# Fitting a nanobody to profilin

A tryptophan near the N-terminus, on a short stretch of helix, is the landmark of this site on profilin, an actin-binding protein from Noccaea caerulescens.

Target sequence: MSGWDAYVKALTGNGQITGAAIYGQGKPPALWAASSASFIKADEVSALNTGLADSKAFDALSGTGFFINGVKFMKLNSELGHVIRGKQGEQAAVAAFSKKAIIIAVGKASPQEISNPVEKMAADLSAKGF

Starting nanobody sequence: QVQLQESGGGLVQPGGSLRLSCAASGSIGIILAMGWYRQVPGKERELVATIFSDGSTYFADSARGRFTISRGNAKNTVYLQMNNLKPEDTAVYYCWSLRYGGGLRFTWGQGTQVTVSS

Modelled complex:
């Protein structure tokens, strides 16, 4: 129960993003808000958080892919410390770091179309110290 | 501590307009977002509108096109302009804020009644 629900609704409100969540970075990452309780599993968030923070884990995801609610996404054009992008069929998934958060979204659109609003939100939060 | 004080509610005929105001006072800190939700007795609360610290906004489908949200010059006040009001808009409207200052805090106001006569 937090105001972070408004951020998740802003992501899903454009129609291309079908699910989203925001977690605080950490070990383990802390849930701030999600579009549904079943959007992503805790261990899947941890793998993305570690993959964004650690170069060995980042590289390993190129071979293993990453998972959102059990769905495997193949890692694509990604940037350590900033953003992981992936695709599974017609779906794209994005996980981006802000200063204190990890923002995760899935939608039926290109990886760049999902990535744009997620990265913009991450940058805006970073500018406010989050 | 932060207090949120709503005002501007009242009785209005269908098709009319009301402007709700919400002023935040106390140890405000950094405001990340402010907004409005509403509650009809016996129903779940509905998020109506949000204004984020960067000025971007969100509206629920029920409000989009009829309501606007803005900040006052001091940025610790938020307004909800409600136009073309319908009986379905009858509810208690609560201001809320998400802020950071010694921790992440979510705060609700006391609420203001909006009644749209049928």
């Amino acid at each position: 129960m937090s105001g972070w629900d408004a951020y998740v609704k802003a992501l899903t409100g454009n129609g291309q993003i079908t699910g989203a969540a925001i977690y605080g970075q950490g070990k383990p990452p802390a849930l701030w808000a999600a579009s549904s309780a079943s959007f992503i599993k805790a261990d899947e968030v941890s793998a993305l958080n570690t993959g964004l923070a650690d170069s060995k884990a980042f590289d390993a995801l190129s071979g293993t892919g990453f998972f959102i609610n059990g769905v495997k996404f193949m890692k694509l054009n990604s940037e350590l410390g900033h953003v992981i992008r992936g695709k599974q069929g017609e779906q794209a998934a994005v996980a981006a770091f802000s200063k204190k958060a990890i923002i995760i979204a899935v939608g039926k659109a290109s990886p760049q179309e999902i990535s744009n609003p997620v990265e913009k939100m991450a940058a805006d939060l970073s500018a406010k110290g989050f | 501590q932060v207090q949120l004080q709503e005002s501007g509610g009242g009785l209005v005929q269908p098709g009319g307009s009301l402007r709700l105001s919400c002023a935040a006072s106390g140890s405000i800190g950094i405001i990340l977002a402010m907004g409005w939700y509403r509650q009809v007795p016996g129903k779940e609360r509905e998020l109506v509108a949000t204004i984020f610290s960067d000025g971007s906004t969100y509206f629920a489908d029920s409000a989009r096109g009829r309501f606007t949200i803005s900040r006052g010059n001091a940025k610790n006040t938020v307004y909800l302009q409600m136009n073309n009001l319908k009986p379905e808009d009858t509810a208690v409207y609560y201001c809320w804020s998400l802020r950071y200052g010694g921790g992440l805090r979510f705060t609700w106001g006391q609420g203001t009644q909006v009644t749209v006569s049928s």

All structures and binding effects here are computed predictions, not measurements. Numbering runs sequentially along each chain, without an antibody scheme. Every swap is made in the binder and judged against the incumbent, the best design so far.

## 1. Y100H

The starting nanobody has no reliable pose, so the partners of its CDR3 residue Y100 are unknown. Does Y100H send predicted binding up, down, or leave it flat?

Result: Down. This design cannot be placed reliably either, so no contacts explain the loss.

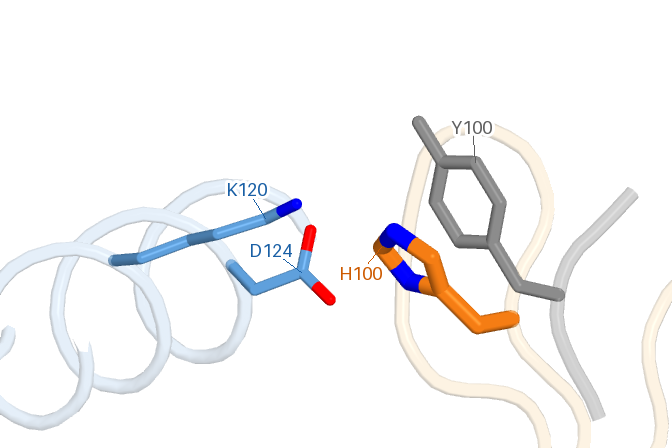
Y100H near target K120 and D124, with the old binder laid onto the new pose (old side chain gray, new orange, target residues blue). Each close-up shows one of several predicted models, with close polar atoms joined by dashes; only those that persist from model to model count as bonds in the text.

## 2. D54N

Binder D54, in CDR2, likewise has no assignable partners. Might D54N be expected to bind more poorly?

Result: No; it should bind better, and it becomes the incumbent. A credible pose emerges, with N54 against target D124. The neutral amide probably relieves repulsion between two carboxylates.

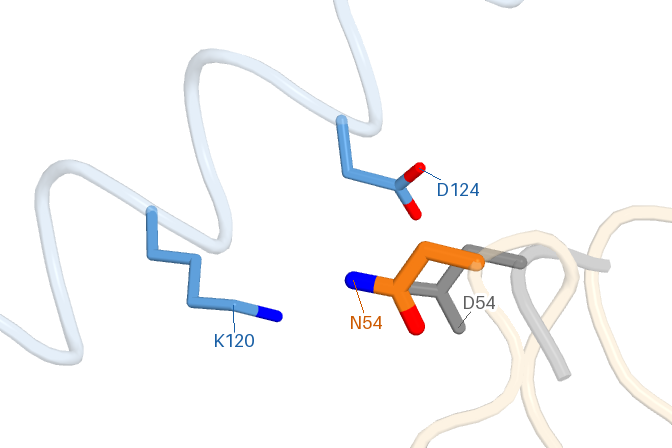
D54N beside target K120 and D124.

## 3. F52Y+F106Y

Binder F52, in CDR2, rests on target A6, Y7 and A10, while F106, in CDR3, meets target S2 and G3. Does adding a hydroxyl to both rings affect binding?

Result: It seems to: predicted binding weakens greatly. The pose becomes uncertain, and either swap could be responsible.

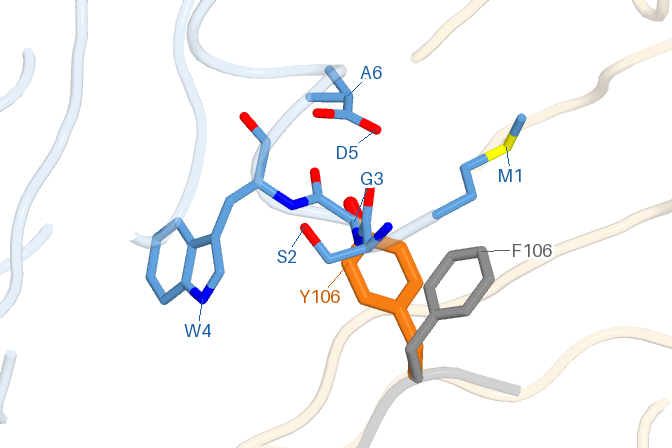
F106Y laid onto the earlier pose, with target M1 through A6.

## 4. I30S

Binder I30, in CDR1, leans on target K128. Is I30S expected to enhance or reduce affinity?

Result: A large reduction is expected, with no dependable pose. Serine is probably too small and polar to cover the lysine's hydrocarbon stem.

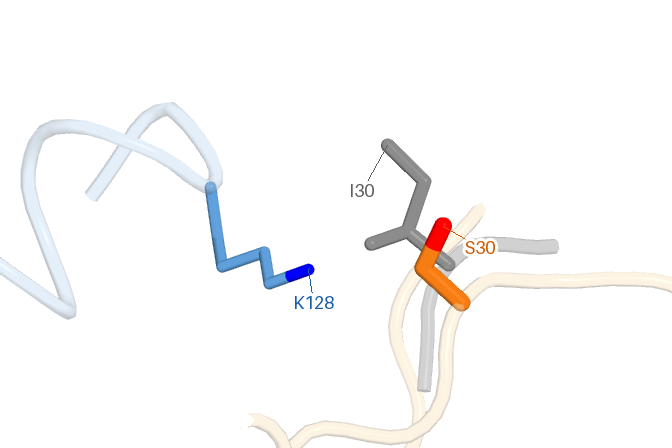
I30S beside target K128.

## 5. F52Y

Binder F52 covers target A6, Y7 and A10. Up, down, or flat: where does F52Y alone take predicted binding?

Result: Far down. This swap is enough to unsettle the pose. The largely nonpolar helix face may offer the hydroxyl neither room nor a hydrogen-bond partner.

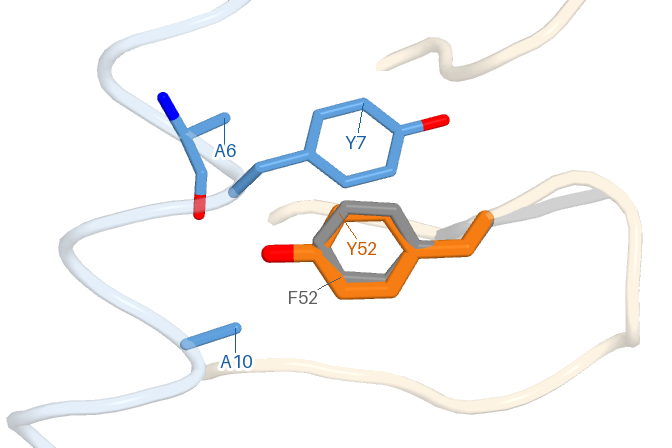
F52Y laid onto the earlier pose, with target A6, Y7 and A10.

## 6. Y100M

In the incumbent, Y100 lies against target F130. Might Y100M bind more poorly?

Result: Yes, poorer binding is expected, and the pose is unresolved. Since histidine also fares worse, tyrosine's larger ring may suit F130 better than a small polar ring or a flexible chain.

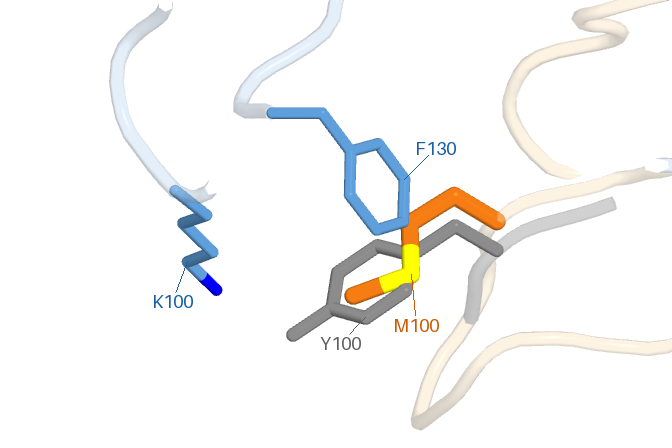
Binder Y100M with the target's K100 and F130.

## 7. N54K

Binder N54 touches target D124. Does N54K, which adds a positive charge, affect binding?

Result: Apparently so: modelled binding weakens sharply, and no clear pose remains. Opposite charges do not guarantee a gain. With asparagine ahead of both aspartate and lysine, this position seems to prefer a compact, neutral side chain.

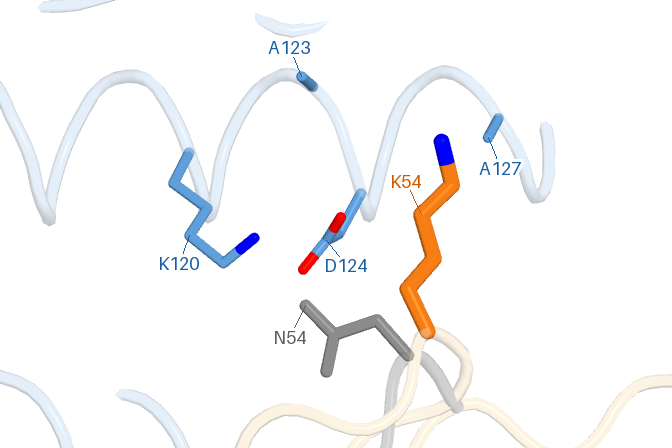
N54K with target K120, A123, D124 and A127.

## 8. F106Y

Binder F106 sits on target S2 and G3. Should F106Y alone enhance or reduce affinity?

Result: It is expected to enhance it, and the swap is kept. Y106 retains both contacts, and binder R45 now reaches target M1. A more polar ring may suit the chain's end. F52Y thus looks responsible for the loss in design 3.

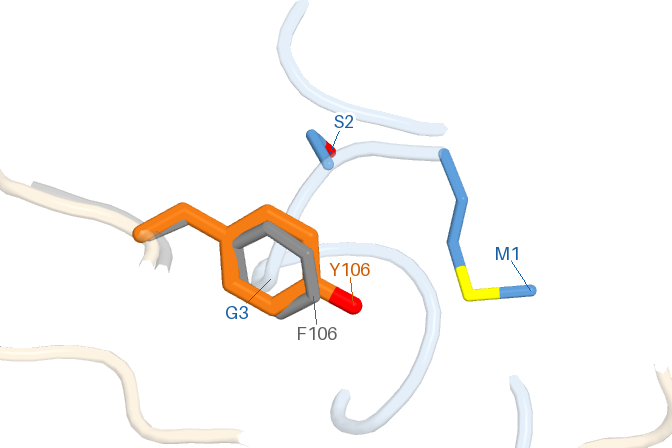
F106Y beside target M1, S2 and G3.

## 9. L98F

Binder L98, in CDR3, contacts target G3 and W4. With L98F, is predicted binding up, down, or flat?

Result: Far up, giving a new incumbent. F98 spans G3, W4 and Y7, probably filling the space by the two target rings more fully. Elsewhere, binder Y58 gains target G13, while binder R45, T50 and Y106 lose target M1, A6 and S2, respectively.

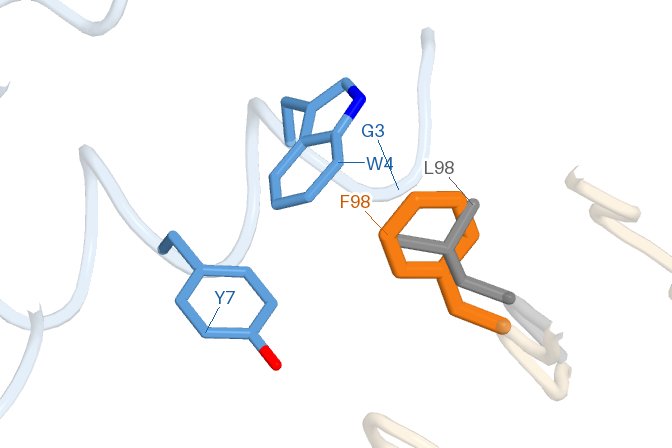
L98F with target G3, W4 and Y7.

## 10. I30L+F98Y

Binder I30 now only grazes target K128, and F98 lies across target G3, W4 and Y7. Might I30L+F98Y weaken binding?

Result: Yes, much poorer binding is expected. L30 rests on K128, while Y98 keeps G3 and W4, adding a hydrogen bond to W4 but losing Y7. That bond may not repay the lost packing, though the two swaps' effects cannot be separated.

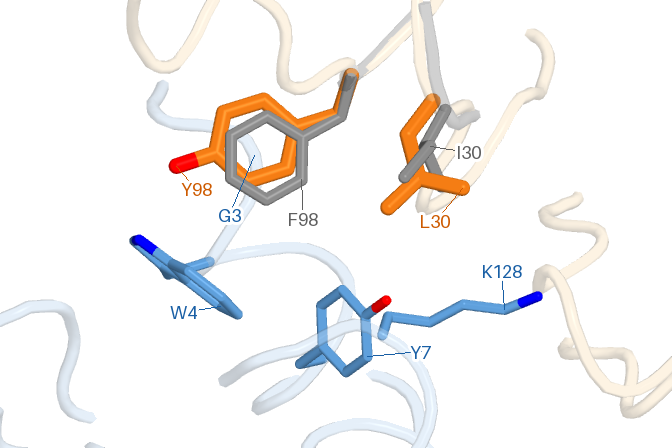
I30L+F98Y with target G3, W4, Y7 and K128.

## 11. F52Y+L104R

Binder F52 meets target A6, Y7 and A10, and L104, in CDR3, nestles against target W4 and F130. Does F52Y+L104R alter binding?

Result: It seems to: computed binding falls steeply, leaving no trustworthy pose. F52Y does that alone, so this design says little about L104R.

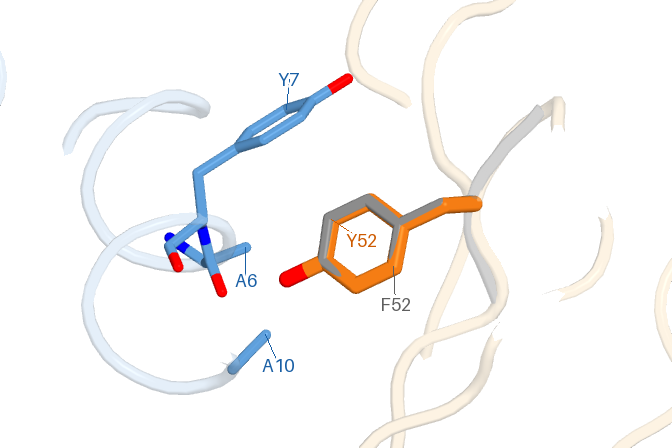
F52Y overlaid on the earlier pose, beside target A6, Y7 and A10.

## 12. G101K+Y106Q

In CDR3, G101 has no lasting target contact, and Y106 touches target G3. Is G101K+Y106Q expected to raise or lower affinity?

Result: It is expected to raise it, and both swaps carry forward. Q106 keeps G3 and hydrogen-bonds to the backbone of target M1, while binder S53 gains target K128. K101 finds no steady partner. The new hydrogen bond is a plausible cause, but neither swap is tested alone.

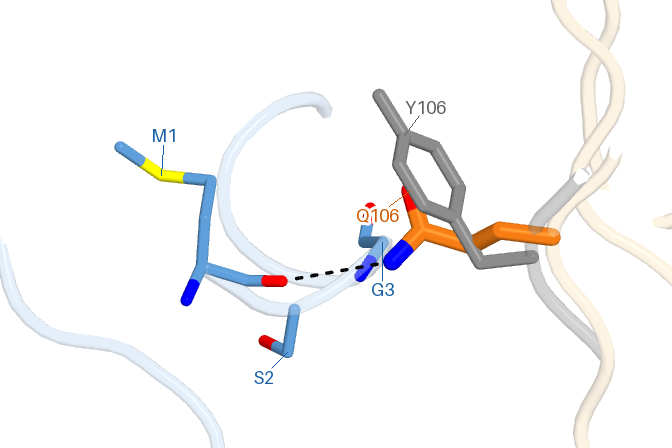
Y106Q beside target M1, S2 and G3.

## 13. F98L

Binder F98 still spans target G3, W4 and Y7. Up, down, or flat: how does restoring leucine affect predicted binding?

Result: Down, by a wide margin. L98 touches G3 and Y7 but misses W4. In both settings leucine reaches only one target ring, suggesting that phenylalanine's advantage is bridging the two.

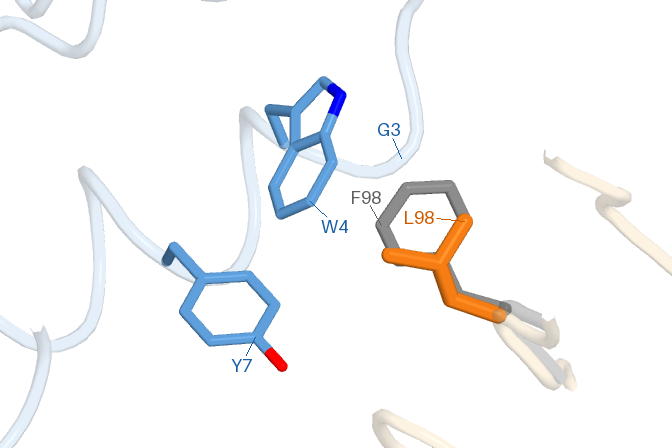
F98L with target G3, W4 and Y7.

## 14. L104R

Binder L104 sits against target W4 and F130. Might L104R alone bind more poorly?

Result: Yes, far poorer binding is predicted. R104 touches the same residues, so the contacts alone do not explain it. Partly burying a charge beside these rings may cost more than it returns.

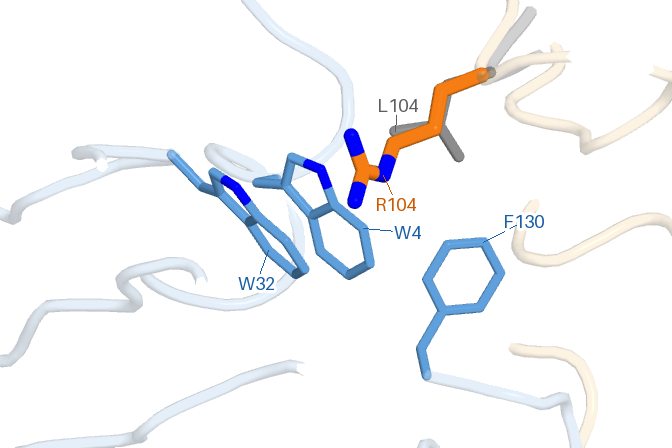
L104R with target W4, W32 and F130.

## 15. L32F

Binder L32, in CDR1, contacts target K128 and F130, and its backbone hydrogen-bonds to target Y7. Does L32F affect predicted binding?

Result: It doesn't appear to, so the incumbent stays. F32 keeps those interactions and adds target W4 and L125, while binder S53 trades packing for a hydrogen bond with K128. The extra contacts bring no clear gain, perhaps because accommodating the ring has its own cost.

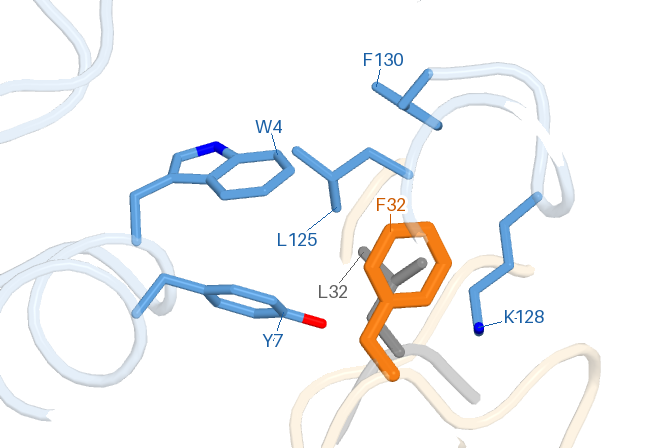
L32F with target W4, Y7, L125, K128 and F130.

## What does this target want?

The best overall is design 12, which carries D54N+L98F+G101K+F106Q relative to the start. It is predicted to bind far better, with a confidently modelled interface.

Final sequence: QVQLQESGGGLVQPGGSLRLSCAASGSIGIILAMGWYRQVPGKERELVATIFSNGSTYFADSARGRFTISRGNAKNTVYLQMNNLKPEDTAVYYCWSFRYKGGLRQTWGQGTQVTVSS

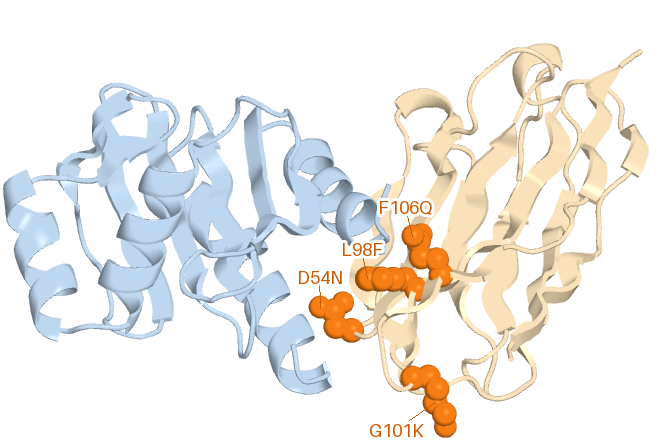
The final complex, with the target pale blue, the binder pale orange and side chains that differ from the start as orange spheres.

The predictions favor a nonpolar core over the target's first helix and F130. In the binder, that means phenylalanine at 98 to bridge target W4 and Y7, phenylalanine at 52 over A6, Y7 and A10, leucine at 104 against W4 and F130, and tyrosine at 100 against F130. Binder I30 and L32 cover target K128, with phenylalanine tolerated at 32. Binder L47, Y58 and W96 also line the helix but are untested.

At the edges, the predictions favor neutral amides: binder N54 by target D124, and Q106, introduced together with K101, by the backbone of target M1. Binder S53 adds a hydrogen bond to D124.

They argue against tyrosine at 52, leucine at 98, serine at 30, histidine or methionine at 100, aspartate or lysine at 54, arginine at 104, and the pair I30L+F98Y.